# Fitting a nanobody to a DUF424 family protein

The surface this nanobody covers is made mostly of β-strands, together with a histidine-bearing loop and a stretch of helix that presents an arginine and a phenylalanine. It mixes hydrophobic side chains with polar ones that can form hydrogen bonds. The target is a DUF424 family protein from a Candidatus Woesearchaeota archaeon.

Target sequence: MFYYKIHESHAGYLIAACDKSICGKTLKSKGLEFHVNPRFYKDKTASPTQMKKLLQIASSANLIGKDVVQLAVDLGLIDKENVIKIQGIPHAQVVVVQL

Starting nanobody: EVQLVESGGGLVQAGGFLRLSCELRGSISEFDAMAWFRQAPGKEREFVAGMNFDTQYAEFVKGRFTISRDNAKSTVYLQMSSLKPEDTAIYFCARSEFGSFISLESRYDYWGRGTQVTVSS

Predicted starting complex, target first:
Amino acid sequence: MFYYKIHESHAGYLIAACDKSICGKTLKSKGLEFHVNPRFYKDKTASPTQMKKLLQIASSANLIGKDVVQLAVDLGLIDKENVIKIQGIPHAQVVVVQL
Amino acid sequence: EVQLVESGGGLVQAGGFLRLSCELRGSISEFDAMAWFRQAPGKEREFVAGMNFDTQYAEFVKGRFTISRDNAKSTVYLQMSSLKPEDTAIYFCARSEFGSFISLESRYDYWGRGTQVTVSS
């Protein structure tokens, strides 16, 4: 289960999504800090099936969490070289190019 | 088109103050990451201060600088006090839309041309 929030950007709609278990936490590692801010990530909930549908129609996405990032990997949306881990938790930003 | 224009740099004596401004073309939200970086001659560009909903400062700032923003004016500020000669550098404003890692230079997509700050002894 995931939290997500839809934001309007200049390029369309961005999906901000996180694993429910980490929402509200502040993650730290050497030189990096990441706050999983509920104001950015938490509006509605989604099952894995619902999240896959959302990610397939989004213009872009900002994802934090092992499970939500894995969903985007499974969909072929993520270049793993662009994933940054903090406390072992992956973060990915995704831009969907629709041709 | 997004453009960032810095201003407020200049020559100041050690111990002095400056307020840098960065005007953006277009709107900003509280979740946009905005930051100041600086580059001294012969050195790599380094993070100074940045914010989205959260705020971060480089260790060397030690409470001397304050970043702030006025979203209605699409403007970001760096209030600098207790300036030292080692603060002499070109100061750059940077923006990342919905950016999550405030201190990472590579996550910033939009950059200004910079404003020179020179602190004399």

None of these binders has been made or tested, and all structures and binding effects are predictions. Residues are numbered sequentially along each chain, without an antibody numbering scheme.

At the start, F31 in the binder's CDR1 loop lies against target H7, R39 and F40, while CDR2 meets target E33, H35 and R39. In CDR3, F101 rests among target L32, F34, I84 and H91, and binder R107 leans on target I84 and hydrogen-bonds to target Q93. Each step makes one or more replacements in the parent, the best design so far, and is compared with it.

## CDR1 and the CDR3 contact with target I84

The first step pairs F31N with R107S, and the combination is predicted to be tolerated. Binder N31 trades the ring's packing against target H7, R39 and F40 for a hydrogen bond to that same histidine. The short S107 loses target I84 and Q93 and finds no lasting partner. Neither original side chain seems indispensable, but with nothing gained the parent stays.

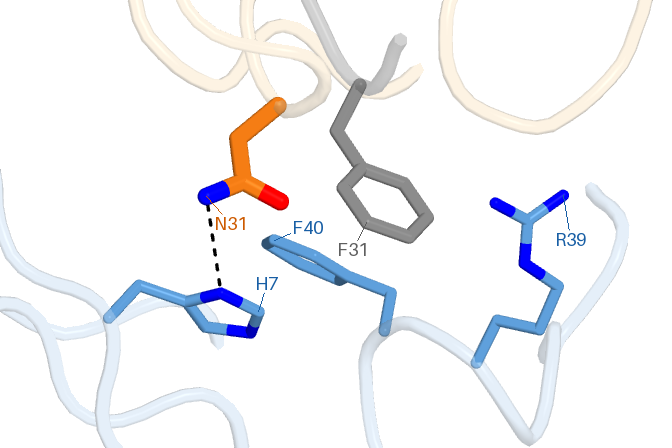
F31N beside target H7, R39 and F40, with the old side chain in gray, the new one in orange and target residues in blue. Only one of the repeated predictions is pictured each time, with dashes for its possible hydrogen bonds; the text follows the consensus of the predictions, so the two can differ.

R107Y, on its own, gives a poorer predicted binder. Arginine offers a flexible stem to target I84 and a polar tip to target Q93, whereas the tyrosine variant cannot be placed reliably on the target. Since serine is accepted in the first step, the trouble may be the rigid ring more than the missing arginine.

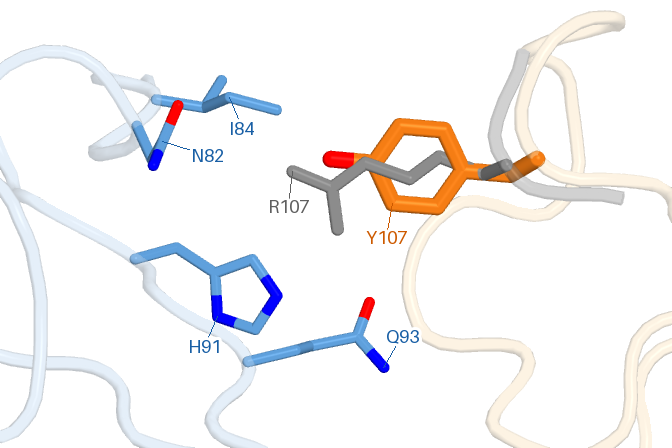
R107Y with target N82, I84, H91 and Q93.

M34L, in CDR1, leaves predicted binding about the same. Neither methionine nor leucine keeps in contact with the target, which fits a neutral exchange of hydrophobic side chains. The parent retains methionine.

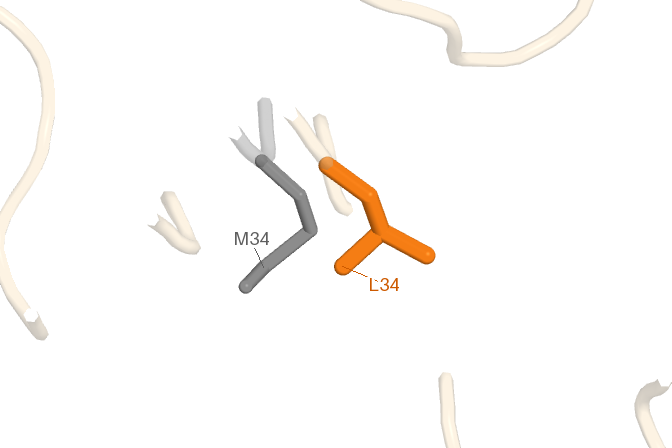
M34L, with no target residue close enough to be drawn.

The next step combines F53R in CDR2 with S103L and R107Y in CDR3, and is predicted to be damaging. In the parent, F53 lies against target R39, and S103 only grazes target G31 and L32. The variant's placement is too uncertain to show new contacts. An arginine facing target R39 could be repelled, but R107Y is already unfavorable alone and may be explanation enough.

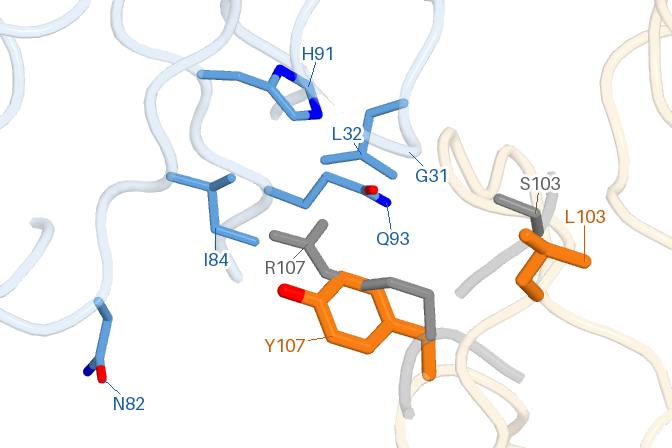
R107Y and S103L with target G31, L32, N82, I84, H91 and Q93.

With R107W, the nanobody is a poorer predicted binder. Arginine's contacts with target I84 and Q93 give way to a complex with no dependable arrangement. Tryptophan can donate a hydrogen bond, but its broad indole probably cannot follow the path of an arginine chain.

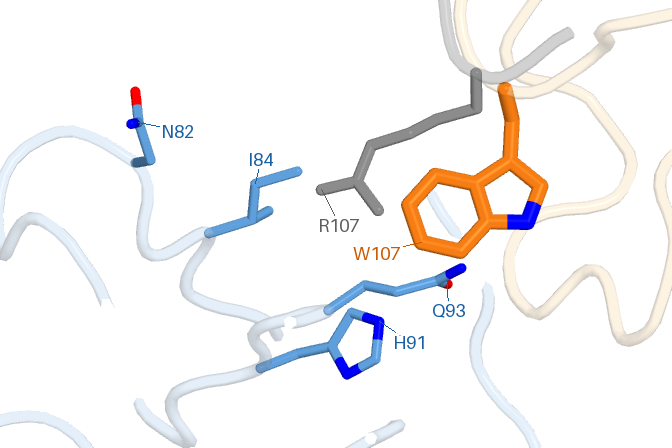
R107W near target N82, I84, H91 and Q93.

R107F is predicted to be severely damaging, again without a trustworthy binding geometry. Phenylalanine brings a ring and has no polar group for target Q93. That may be why it fares worse than tyrosine or tryptophan. The starting design remains the parent.

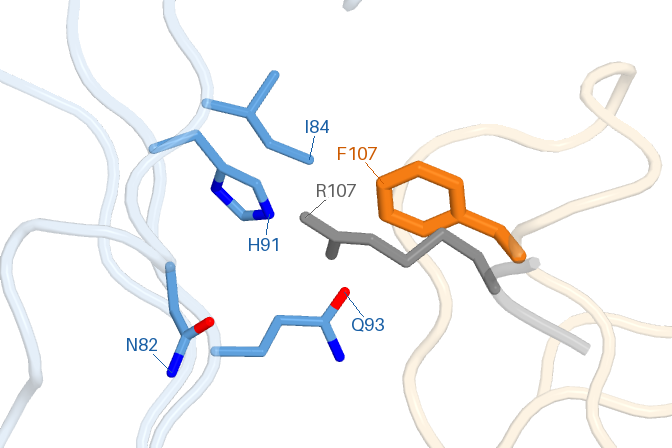
R107F alongside target N82, I84, H91 and Q93.

## Around the target's H10 loop and R39 helix

E30D, in CDR1, is predicted to be advantageous and is carried forward. The replacement keeps the negative charge and shortens the side chain by one carbon. Neither residue has a stable contact with the target, so the contacts do not explain the gain.

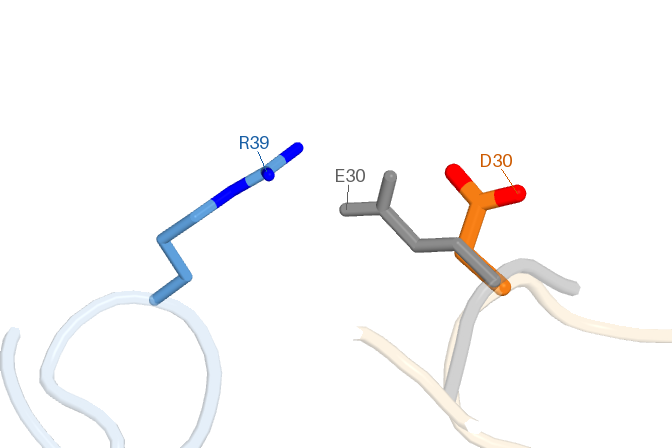
E30D with target R39.

Next door, S29Y makes a better predicted binder and joins the parent. Where serine has no regular partner, tyrosine lies against target S9 and hydrogen-bonds to both the backbone and side chain of target H10. The larger residue appears to bridge a gap to this loop. Elsewhere, binder F98 gains contact with target S60, and binder R107 adds a hydrogen bond to target H91.

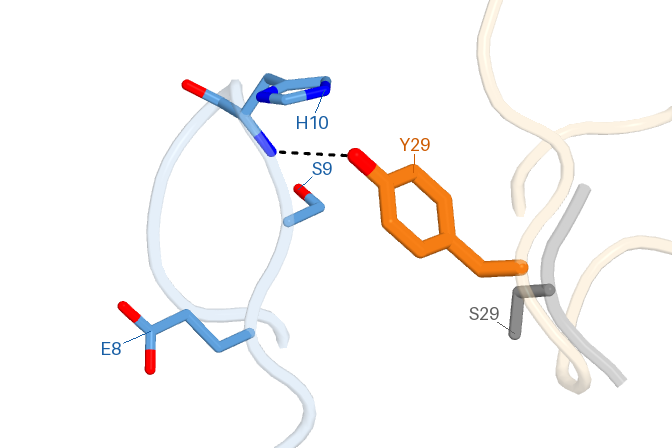
S29Y beside target E8, S9 and H10.

Together, S27R, S103Y and R107P yield a much poorer predicted binder, which is set aside. The parent's S27 and S103 merely brush target H10 and L32, respectively, while its R107 now engages target I84, H91, Q93 and the backbone of N82. The variant has no reliable fit to inspect. Proline cannot reproduce arginine's hydrogen bonds and may distort CDR3, though either of the other replacements could contribute.

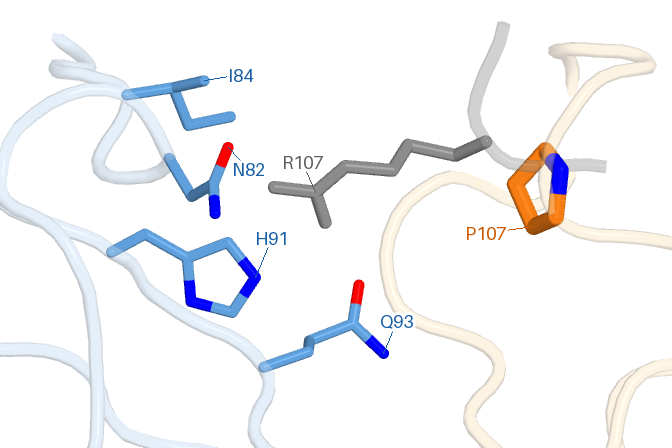
R107P with target N82, I84, H91 and Q93.

F53Y is predicted to be tolerated, and the parent is unchanged. Either ring sits against R39 and F40 on the target's helix, and the added hydroxyl finds no hydrogen bond to the target.

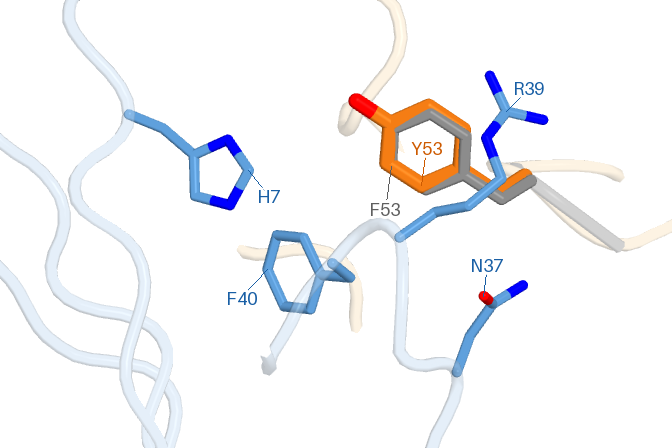
F53Y near target H7, N37, R39 and F40.

The following step brings together F31Y, M34L and S96N. It is predicted to be advantageous, and all three enter the parent. Binder Y31 keeps the ring's contacts with target H7, L14 and F40 and adds a hydrogen bond to the backbone of target E8. Binder N96 hydrogen-bonds to target Q93, where serine had no steady partner, and binder L34 stays out of contact.

Nearby, binder Y29 loses its hydrogen bonds to target H10 but gains packing with target E8. The backbone of binder S27 now bonds to target H10, and binder S100 meets target Q93. The new polar contacts are a plausible source of the gain, given that M34L alone is neutral earlier, but their shares cannot be separated.

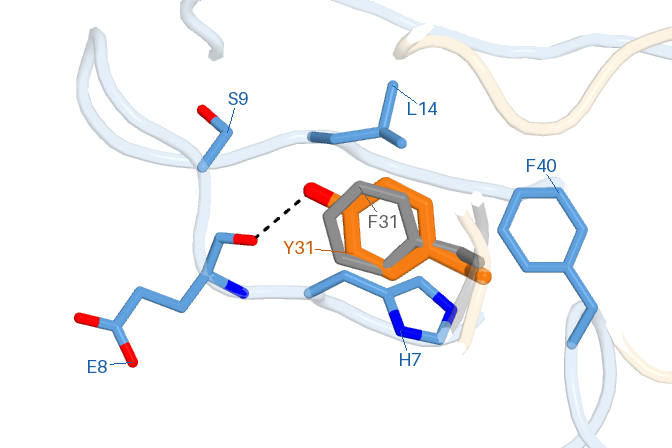
F31Y among target H7, E8, S9, L14 and F40.

## The middle of CDR3 and the target's strands

I102Y is predicted to be strongly damaging. The parent's isoleucine has no persistent target contact, whereas tyrosine reaches target L32, I84 and H91 and hydrogen-bonds to the histidine. Binder S100 also gains a bond to target N62. However, CDR1 loses its hydrogen bonds from S27 to target H10 and from Y31 to target E8, along with Y29's packing against that glutamate. Making room for the ring may shift the whole binder, so a locally richer interface can be a poor trade.

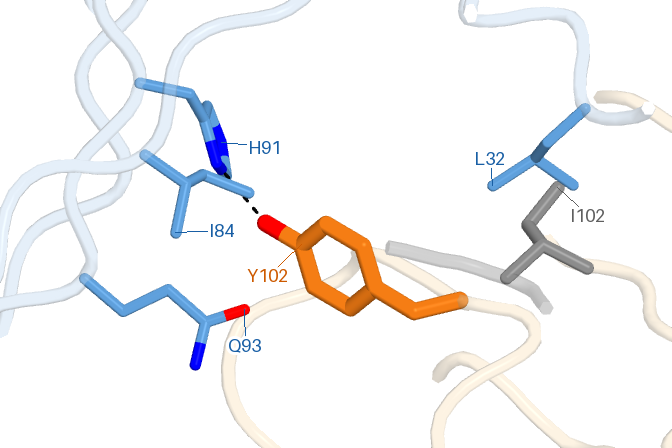
I102Y with target L32, I84, H91 and Q93, the old binder laid onto the new pose.

F101V produces a poorer predicted binder and is not kept. Phenylalanine spans target L32, F34, I84, I86 and H91, while valine only skims target E33 and F34. The same CDR1 contacts disappear as in the previous step. Binder F53 gains contacts with target H7 and R39, and binder S100 with target N62, but these apparently fail to offset the losses in CDR1 and at the hydrophobic patch.

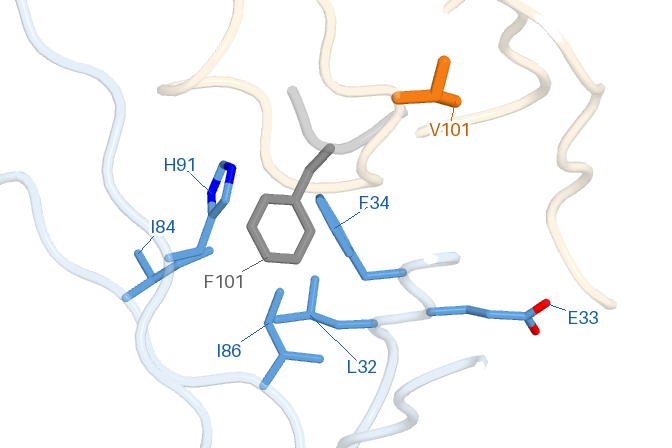
F101V among target L32, E33, F34, I84, I86 and H91.

Pairing Y29F with F101L gives a better predicted binder, which becomes the parent. Binder F29 covers target E8, S9 and H10 as tyrosine does, suggesting that the hydroxyl is dispensable. Binder L101, like valine, makes only glancing contact with target E33 and F34.

This time, though, the CDR1 contacts survive, binder I102 settles against target L32, and binder S100 hydrogen-bonds to target N62 and H91. Binder G99 gives up its backbone bond to target N62, and S100 its packing against target Q93. The benefit may come from this rearrangement of CDR3, but neither replacement is tried alone.

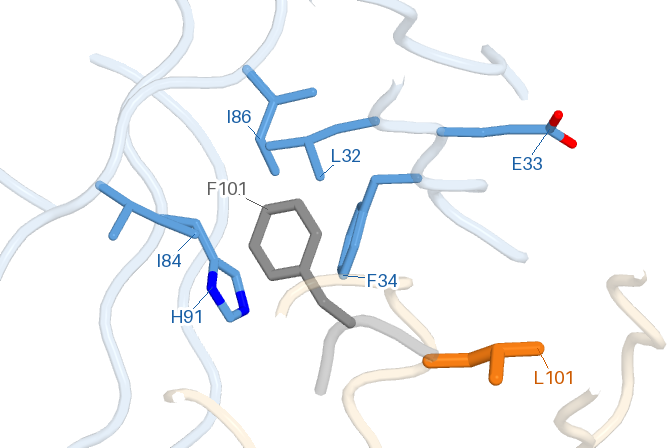
F101L among target L32, E33, F34, I84, I86 and H91.

The combination of F29P, F98H and G99N is predicted to be highly damaging. Proline loses the ring's hold on target E8, S9 and H10, and the hydrogen bonds from binder S27 and Y31 vanish too. Binder H98 keeps the backbone bond to target N62 and contact with target Q93, but loses target S60 and V95. Binder N99 rests more fully against target F40 than glycine does. Lost packing in both loops probably outweighs that addition, and the parent stands.

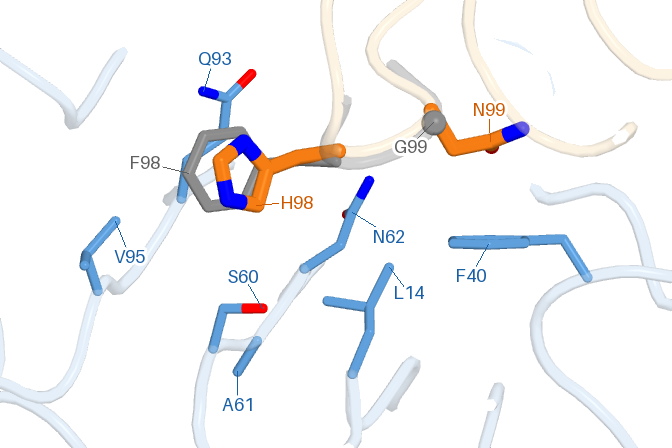
F98H and G99N with target L14, F40, S60, A61, N62, Q93 and V95.

## CDR2 and the polar contacts of CDR3

D54E, S100N and L101R together make a far poorer predicted binder, with no credible placement on the target. In the parent, D54 hydrogen-bonds to target H35 and N37, and S100 to target N62, H91 and Q93. Longer side chains may overshoot these partners, while arginine in place of the lightly engaged L101 could bring charge toward the hydrophobic patch. Any of the three might be responsible.

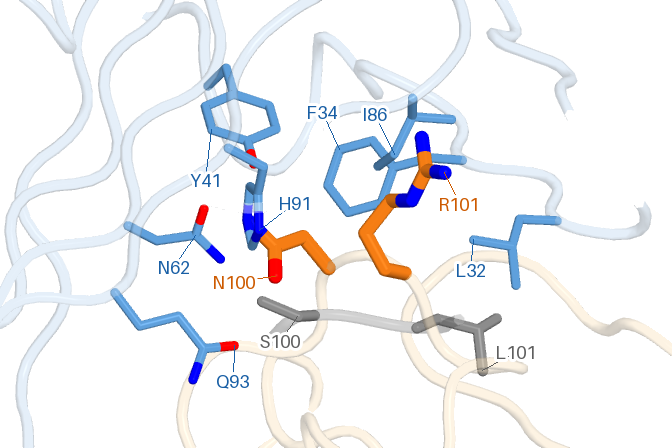
S100N and L101R with target L32, F34, Y41, N62, I86, H91 and Q93, the variant laid onto the earlier design's pose.

F53Y, tried in the current parent, makes no appreciable difference to predicted binding. Both rings again lie against target R39 and F40, suggesting that the aromatic surface is what this site uses. Phenylalanine stays.

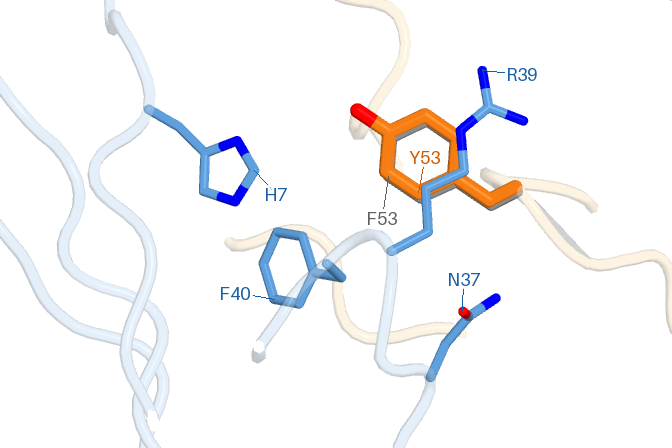
F53Y beside target H7, N37, R39 and F40.

## The whole interface

The best design overall carries S29F, E30D, F31Y, M34L, S96N and F101L. It is a far better predicted binder than the start, and its interface is modelled with confidence.

Final nanobody: EVQLVESGGGLVQAGGFLRLSCELRGSIFDYDALAWFRQAPGKEREFVAGMNFDTQYAEFVKGRFTISRDNAKSTVYLQMSSLKPEDTAIYFCARNEFGSLISLESRYDYWGRGTQVTVSS

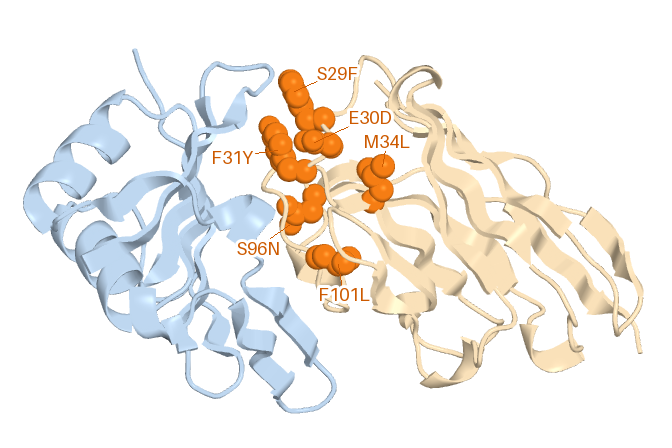
The whole final complex, with the target in pale blue, the binder in pale orange and side chains that differ from the start as orange spheres.

In CDR1, the predictions favor an aromatic ring at binder position 29 against target E8, S9 and H10, and a tyrosine at 31 that combines packing with a bond to the target's backbone. They prefer aspartate to glutamate at 30, for reasons the contacts do not reveal. In CDR2, either phenylalanine or tyrosine at 53 suits the target's helix, beside a short acidic residue at 54 for target H35 and N37.

In CDR3, the favored design uses compact polar residues, N96 and S100, for the target's N62, H91 and Q93 cluster. Its hydrophobic F98 covers target V95, its I102 covers target L32, F34 and I86, and its L104 meets target I84. Leucine works at binder position 101 alongside F29, and flexible R107 suits target I84, H91 and Q93. Several of these preferences rest on contacts or combined replacements only. The clearest things to avoid, each predicted to be damaging on its own, are an aromatic ring at binder position 107, tyrosine at 102 and valine at 101.